Editing a minibinder against a histidine kinase

The target is a histidine kinase from Alphaproteobacteria, possibly just one domain of it.

Target sequence: MIIMDILNANQSDPVLATGDTRIERLLSIMMSEGIGSVVIKDMENPAYGIVTERSVISAMAKFGPGIFTQTARSLMTSPAPTCRPDDSIRQAMQSMTQLRTRHLLVTSGTDLHGLVSIGDLVKFRIRDTELENSVLRDIAGARMLSSGSHI

Starting binder sequence: QESFFEYAFDLAKKSKDPNDPRTLLAQIALLIAREKGFDDYRLKRVSFEEQARIFKELTGRDLSEFIEELAAQ

A model of the two together, with the target as the first chain:
Amino acid sequence: MIIMDILNANQSDPVLATGDTRIERLLSIMMSEGIGSVVIKDMENPAYGIVTERSVISAMAKFGPGIFTQTARSLMTSPAPTCRPDDSIRQAMQSMTQLRTRHLLVTSGTDLHGLVSIGDLVKFRIRDTELENSVLRDIAGARMLSSGSHI
Amino acid sequence: QESFFEYAFDLAKKSKDPNDPRTLLAQIALLIAREKGFDDYRLKRVSFEEQARIFKELTGRDLSEFIEELAAQ
Repeated sequence: MIIMDILNANQSDPVLATGDTRIERLLSIMMSEGIGSVVIKDMENPAYGIVTERSVISAMAKFGPGIFTQTARSLMTSPAPTCRPDDSIRQAMQSMTQLRTRHLLVTSGTDLHGLVSIGDLVKFRIRDTELENSVLRDIAGARMLSSGSHI
Repeated sequence: QESFFEYAFDLAKKSKDPNDPRTLLAQIALLIAREKGFDDYRLKRVSFEEQARIFKELTGRDLSEFIEELAAQ
């Protein structure tokens, strides 16, 4: 199973905002869309950025109530951490660990295909593991029957 | 108030302004709940005192003081 399979199953595009987007607007987007991250296309940066729930919490620690004078540009991680659409779940989980992130933008060249979270990877890893175990049990059962195993 | 959402929304109702800091606090409360991985059942049962402990754990700040400073803006 590859990352593109996850994007196709989720059938939702990432939400984008500009670097000038104020924090209260970002919070409103996260709540109304039911999402934990917003992709930032900042005209002053050639790469995409990302603002996550953790980004907002970290900014609260740094700025206190002053967070409400901040914008996406000041909160975001830029460049946003990425993976490829043809990466495996395992490769993407390894990237999240190495980059210390819970979200990856899915890109190929300049094309943005979507975004995956650690929750997405865990969910589909469980499905992938369950399918593999089911196949292994079927093969073991078939071998036992064909070998004429006696109880 | 017995739930995190109910408490946060009650604070927001007192403002009657969607851009009021108390409305924004309700939104922050929801983000904190998601960061801690609370499901809908648990969100209804998080007390204000537990929210204050979580807020201090995540931000290092006192929740009551944060609310007061925010309201003074």

Every structure and effect here comes from comparing computed predictions, and nothing has been measured.

Round 1 tries A26S + R61Q, in the binder's second helix and a later loop. The starting design has no reliable modelled placement on the target, so neither old residue has a known partner. Is this pair bad news for binding? Yes, predicted binding suffers. Serine adds a hydroxyl and glutamine removes a positive charge, but the variant cannot be placed reliably either, so no contact explains the drop. The start remains the best design so far.

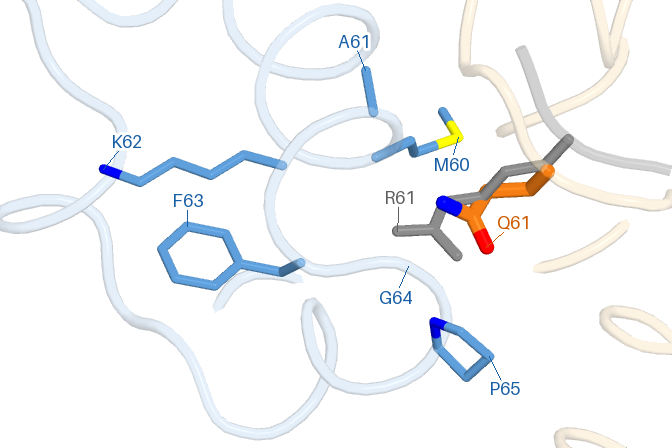
R61Q near target M60 to P65, with the old side chain in gray, the new one in orange and the target's residues in blue. The close-ups each come from a single predicted structure, whose polar contacts are dashed; the description keeps to bonds found in a majority of the models.

Round 2 makes R34Y + L70R, replacing an arginine in the binder's second helix and a leucine in its fourth, neither with an established contact. Would that be a gain or a loss? A predicted loss. One site trades charge for an aromatic ring and the other becomes charged, but where they would meet the target stays uncertain.

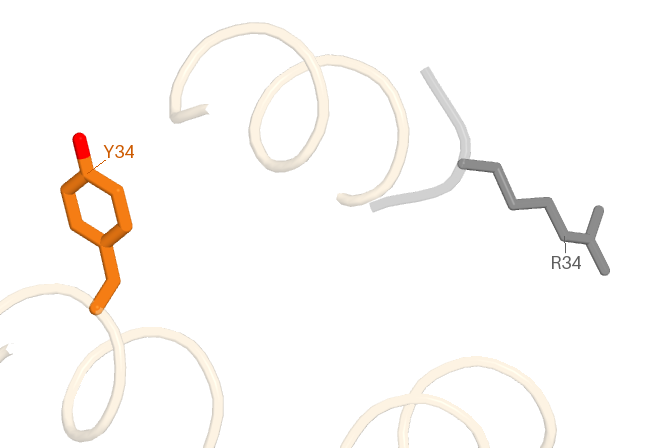
R34Y, with the old binder overlaid on the new pose and no target residue near enough to draw.

Round 3 puts A26N + R34L + E35D into the second helix, where the old residues' partners are unknown. Does the association become less stable? Yes, according to the prediction, and no clear binding arrangement emerges. Asparagine and aspartate both suit helices less well than the residues they replace, which may contribute.

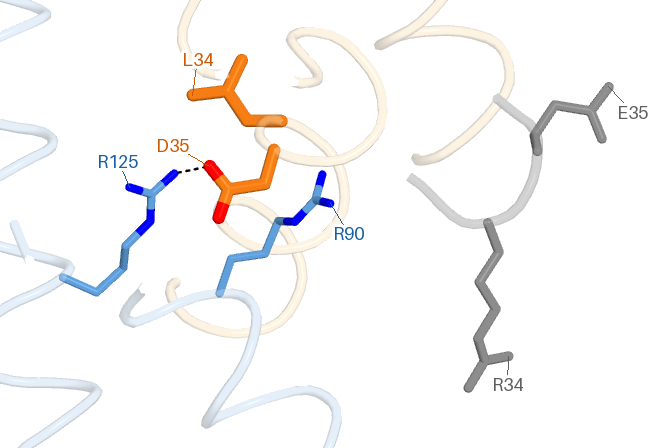
E35D and R34L with target R90 and R125, the old binder overlaid on the new pose.

Round 4 combines R61Q + E69F, removing a loop charge and turning a fourth-helix glutamate into an aromatic residue. Neither original has a dependable contact. Does this variant bind less well than the best design so far? Yes, it is expected to, and its position remains unresolved. R61Q has now appeared in two setbacks, though always with a companion edit that could be responsible.

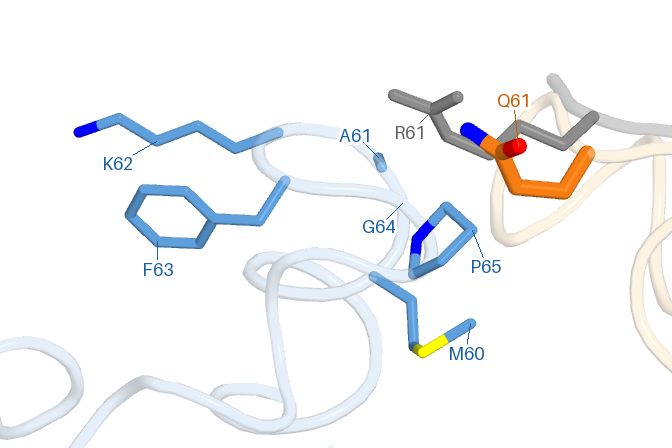
R61Q beside target residues M60 to P65.

Round 5 spreads Q27K + L58M + L70V over the second, third and fourth helices, again at sites without known partners. Does this make a better binder? No, a worse one in the model. The edits add a positive charge and reshape two hydrophobic side chains, but without a trustworthy complex the cause is open.

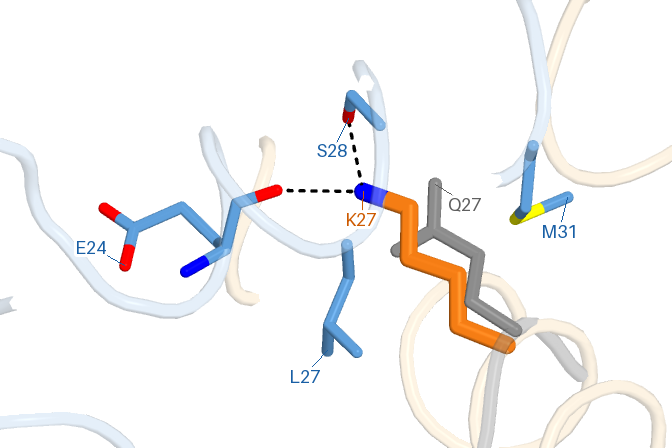
Q27K with target E24, L27, S28 and M31.

Round 6 tries L30P + Q73R, in the middle of the second helix and at the binder's last residue. We cannot say what either touched. Should we expect binding to hold, rise or fall? It is predicted to fall, and the docking stays uncertain. Proline lacks the backbone hydrogen that a helix uses for bonding, so it may disturb this one.

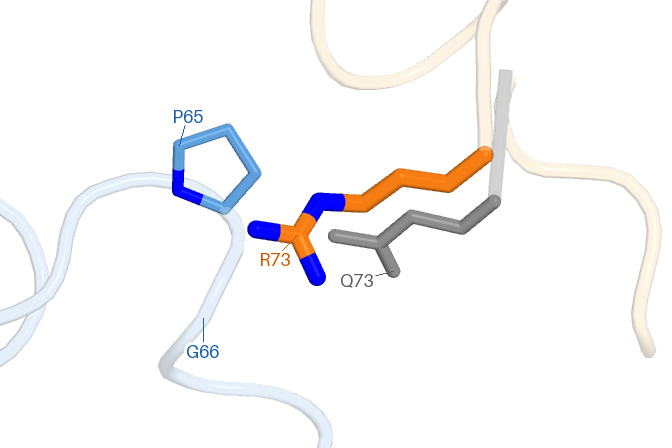
Q73R near target P65 and G66.

Round 7 brings L31P + F55W + L70W, replacing three hydrophobic residues of unknown contact in three helices. Is that bad news for binding? Yes, computed binding weakens, with no settled interface to inspect. A proline within a helix and two bulky tryptophans could each strain so small a fold.

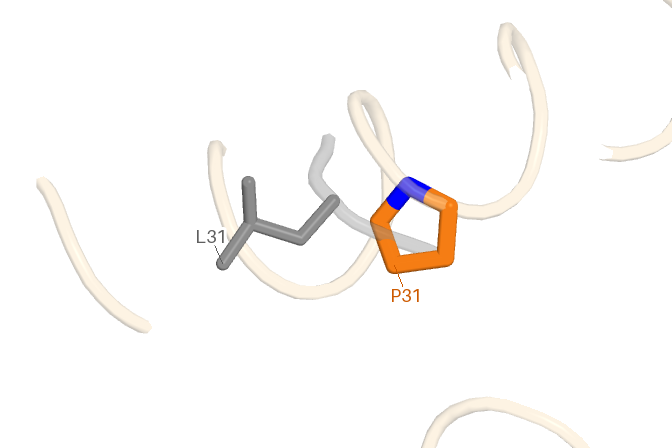
L31P, with the old binder superimposed on the new pose and no target residue within drawing range.

Round 8 shrinks three helical side chains with L30V + R34L + L70A. None has an assigned partner on the target. Is this a gain or a loss? The prediction is a loss. Trimming two leucines may remove useful hydrophobic surface, but the model offers no firm placement against which to check that idea.

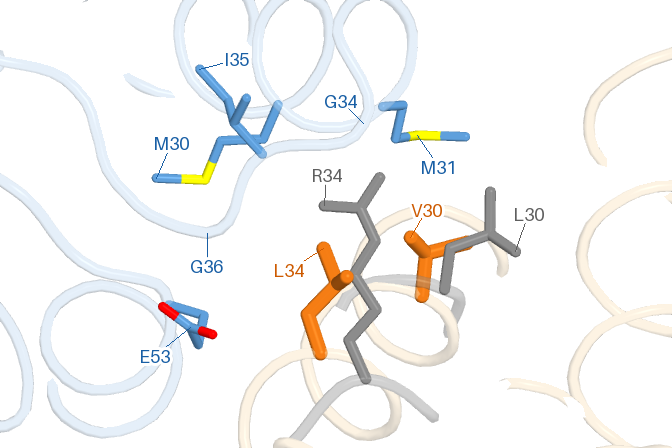
R34L and L30V with target M30, M31, G34, I35, G36 and E53.

Round 9 makes R34D + F55W + L58N, reversing a charge in the second helix and altering two hydrophobic residues in the third, all without established contacts. Does this destabilize the association? Yes, the modelled association is less stable. The charge reversal, the larger ring and the new polar group are all candidates, and the uncertain complex cannot separate them.

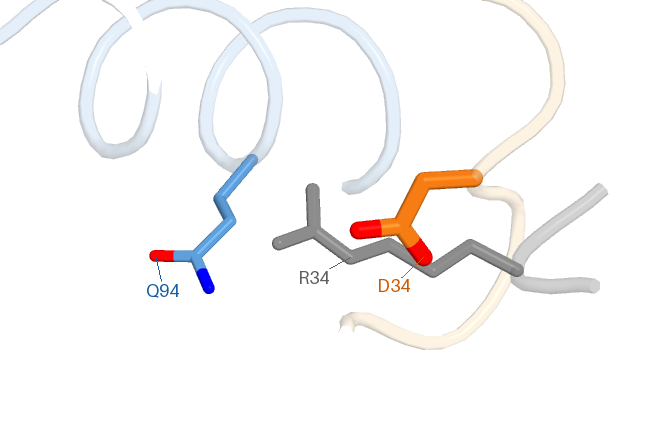
R34D with target Q94, the old binder overlaid on the new pose.

Round 10 pairs Q27F + L70A, adding a ring to the second helix and cutting back a leucine in the fourth. The old partners are again unknown. Does the variant bind less well than the best design so far? Yes, less well by prediction, and still without a definite position. Extra hydrophobic bulk at binder position 27 is apparently not enough, at least alongside L70A.

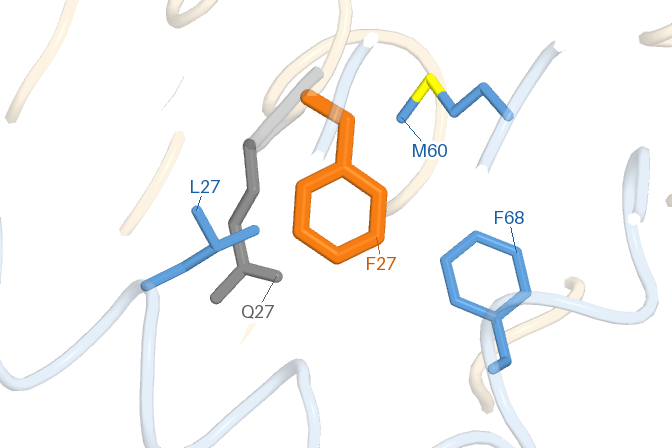
Q27F with target L27, M60 and F68, the old binder superimposed on the new pose.

Round 11 places two isoleucines in the second helix with L24I + R34I, replacing residues whose contacts are undetermined. Is the result a better binder? No, it is computed to be worse, and no reliable contacts say why. Every variant replacing binder R34 has fallen behind, although none changes it alone.

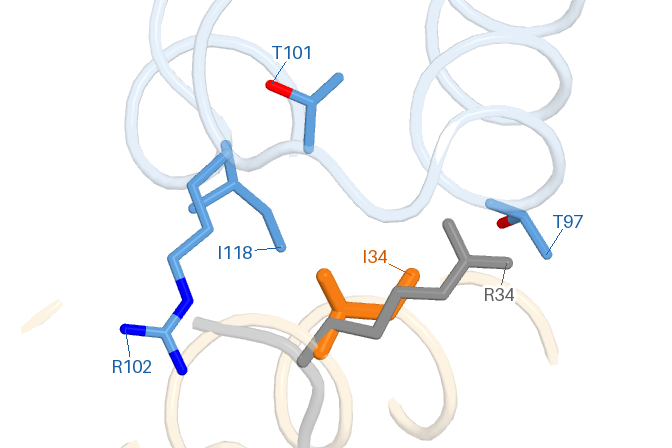
R34I with target T97, T101, R102 and I118, the old binder overlaid on the new pose.

Round 12 introduces opposite charges with Q27R + L58D, in the second and third helices, at sites with no known partners. Is binding likely to be kept, gained or lost? The model expects a loss and again finds no convincing fit. Aspartate is costly to bury, which could matter if binder L58 is normally covered. The start is still the best design so far.

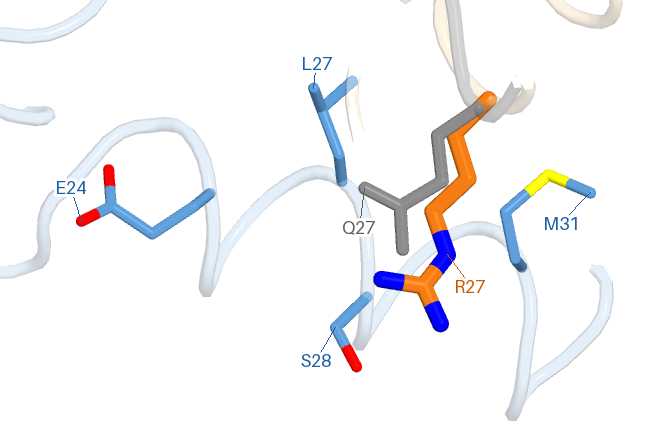
Q27R beside target E24, L27, S28 and M31.

Round 13 tries Q27P + L31I, about one turn apart on the second helix. Neither old residue has a dependable contact. Is this bad news for binding? No, very good news: predicted binding rises sharply, and the binder now has a well-defined place on the target. Binder P27 rests against target L27 and M31, while binder I31 meets target L27, E53, V56 and I57.

The likely reason is that two compact nonpolar side chains suit this largely hydrophobic patch. Proline may also bend the helix usefully, something lysine, arginine and phenylalanine at position 27 would not do. Neither edit is tested alone, so they share the credit, and both are carried forward.

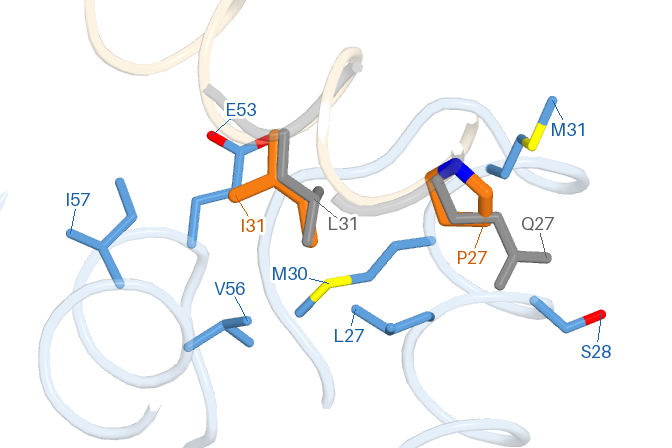
L31I and Q27P among target L27, S28, M30, M31, E53, V56 and I57.

Round 14 adds N19D + F38Y + E69I. Binder N19 and F38 sit in loops with no lasting target contact, while E69, in the fourth helix, lies against target P65. Would this be a gain or a loss? A predicted gain. Binder I69 still touches target P65, and its hydrocarbon side chain plausibly suits the proline ring better than a charged one. Binder Y38 stays off the interface, and D19 sits near target E24, a pairing of like charges that is unlikely to help.

Elsewhere, binder P21, L24 and I32 gain contacts with target F68, L27 and M60, respectively. Binder I31 leaves target L27, binder L58 leaves target I57, and binder R34 loses a hydrogen bond to the backbone of target I35. The benefit may therefore reflect a shift across the interface. All three edits join the best design so far.

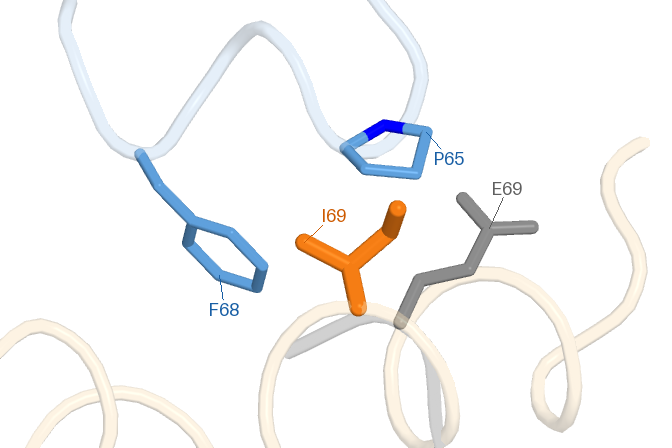
E69I with target P65 and F68.

Round 15 makes I69E + A71L in the fourth helix, where I69 touches target P65 and A71 has no regular partner. Does the association become less stable? Yes, far less stable in the prediction. The restored glutamate still reaches target P65, and binder L71 makes no steady contact. Binder R61 gains a hydrogen bond to the backbone of target M60, but binder L24 loses target L27 and binder E65 loses target P65. Charge at position 69 may loosen this nonpolar packing, though A71L could contribute. Both edits are dropped.

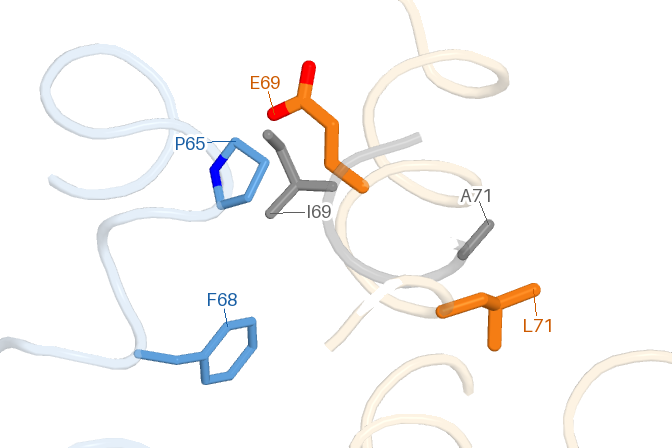
I69E and A71L with target P65 and F68.

Round 16 swaps one hydrophobic residue for another three times, with L24V + I32L + I69V. Binder L24 lies against target I23, E24, L27 and F68, binder I32 against target M60, and binder I69 against target P65. Does this variant bind less well than the best design so far? Yes, it is predicted to. The shorter V24 no longer reaches target I23, and binder P21 loses target F68. Binder L32 adds target I57 and V69 adds target F68, yet the set still falls behind and is not kept. Side-chain length and shape probably matter here as well as hydrophobicity.

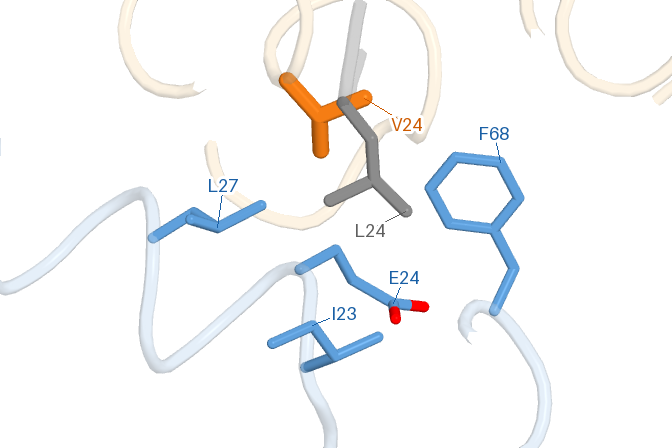
L24V with target I23, E24, L27 and F68.

Round 17 combines K13S + Y41E + I69E. Binder K13, in the first helix, and Y41, in a loop, have no persistent target contact, while I69 meets target P65. Does this make a better binder? No, a much worse one by prediction, so the set is discarded. Binder S13 and E41 stay off the interface, and E69 still touches target P65. Binder L58 gains target I57 and binder R61 bonds to the backbone of target M60, but binder P21, I32 and E65 lose target F68, M60 and P65, respectively.

I69E has now accompanied two large predicted losses with different companions, both times with binder E65 leaving target P65. That suggests a preference for a nonpolar residue at 69, without isolating it.

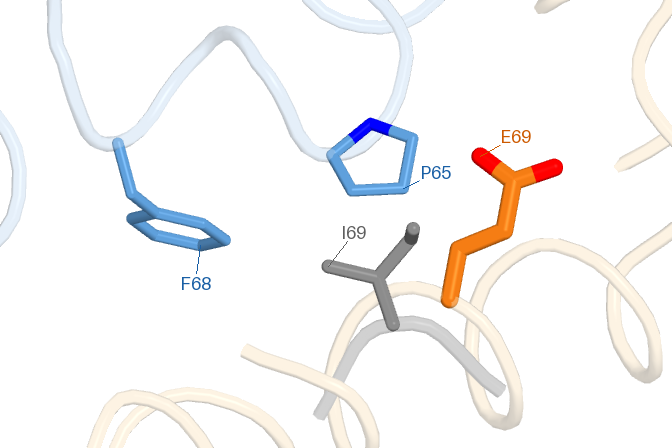
I69E beside target P65 and F68.

Round 18 tries D20S + S64K, just before the second helix and within the fourth. Neither old residue consistently touches the target. Should we expect binding to be kept, gained or lost? The model expects a large loss. The new residues make no steady contacts either, and the only contact to go is binder P21 with target F68, which hardly explains so large a drop. The edits may disturb how the binder holds its helices, and neither is retained.

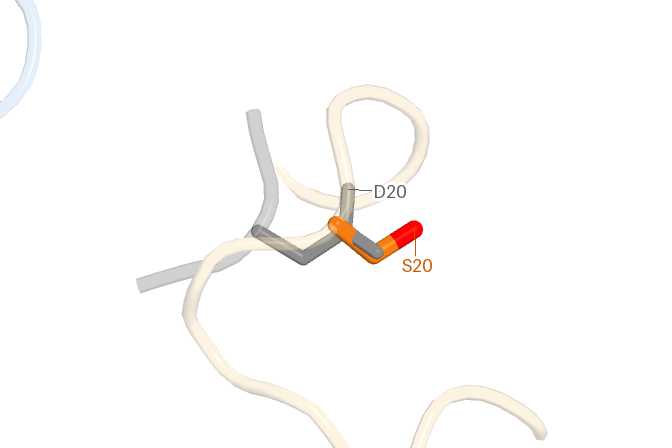
D20S, with the old binder overlaid on the new pose and no target residue close enough to show.

Round 19 makes E65Q + F66Y in the fourth helix. Binder E65 touches target P65, and binder F66 nestles among target M60, G64, P65 and F68. Is this bad news for binding? Yes, predicted binding suffers badly, and the binder can no longer be placed with confidence. Tyrosine's hydroxyl may be too bulky or too polar for that nonpolar site, although removing the neighbouring glutamate's charge could also matter.

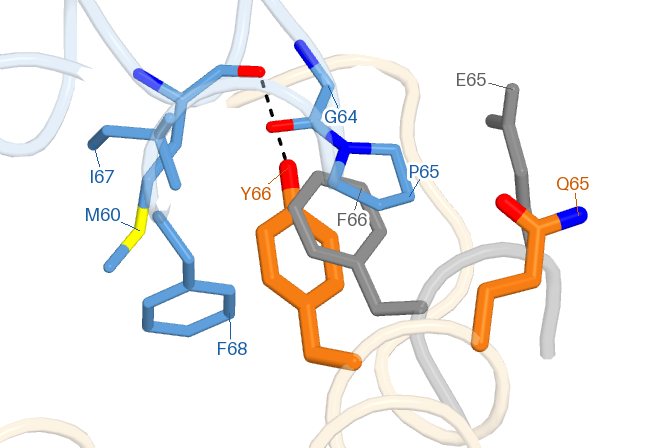
F66Y and E65Q with target M60, G64, P65, I67 and F68.

The best design overall is the one from round 14, carrying N19D + Q27P + L31I + F38Y + E69I. It has a confidently modelled interface and is predicted to bind far better than the start.

Final binder sequence: QESFFEYAFDLAKKSKDPDDPRTLLAPIALIIAREKGYDDYRLKRVSFEEQARIFKELTGRDLSEFIEILAAQ

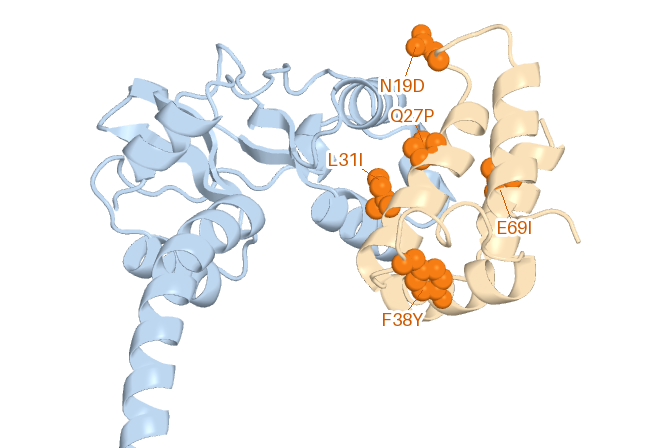
The whole final complex, with the target in pale blue, the binder in pale orange and side chains that differ from the start as orange spheres.

So what does this target want from a binder? The predictions favor closely fitted nonpolar side chains along the binder's second helix: leucine at 24 against target I23, L27 and F68, proline at 27 against target L27 and M31, and isoleucine at 31 against target V56 and I57. Target M60 gathers binder I28, I32, F55, T59 and F66. Around target P65 and F68, the predictions favor phenylalanine at binder position 66 and isoleucine at 69, with binder P21, E65 and L70 completing the packing.

Charged binder residues supply the modelled polar links. Binder R34 forms a salt bridge with target E53, binder E35 pairs with target R54 and R102, and binder R61 hydrogen-bonds to the backbone of target A61 and K62, so these look worth keeping.

The predictions argue against returning a negative charge to binder position 69, shortening L24, adding a hydroxyl to F66, or assuming that residues off the interface, such as D20 and S64, are free to change. Because every edit comes with companions, these preferences are inferences from combinations.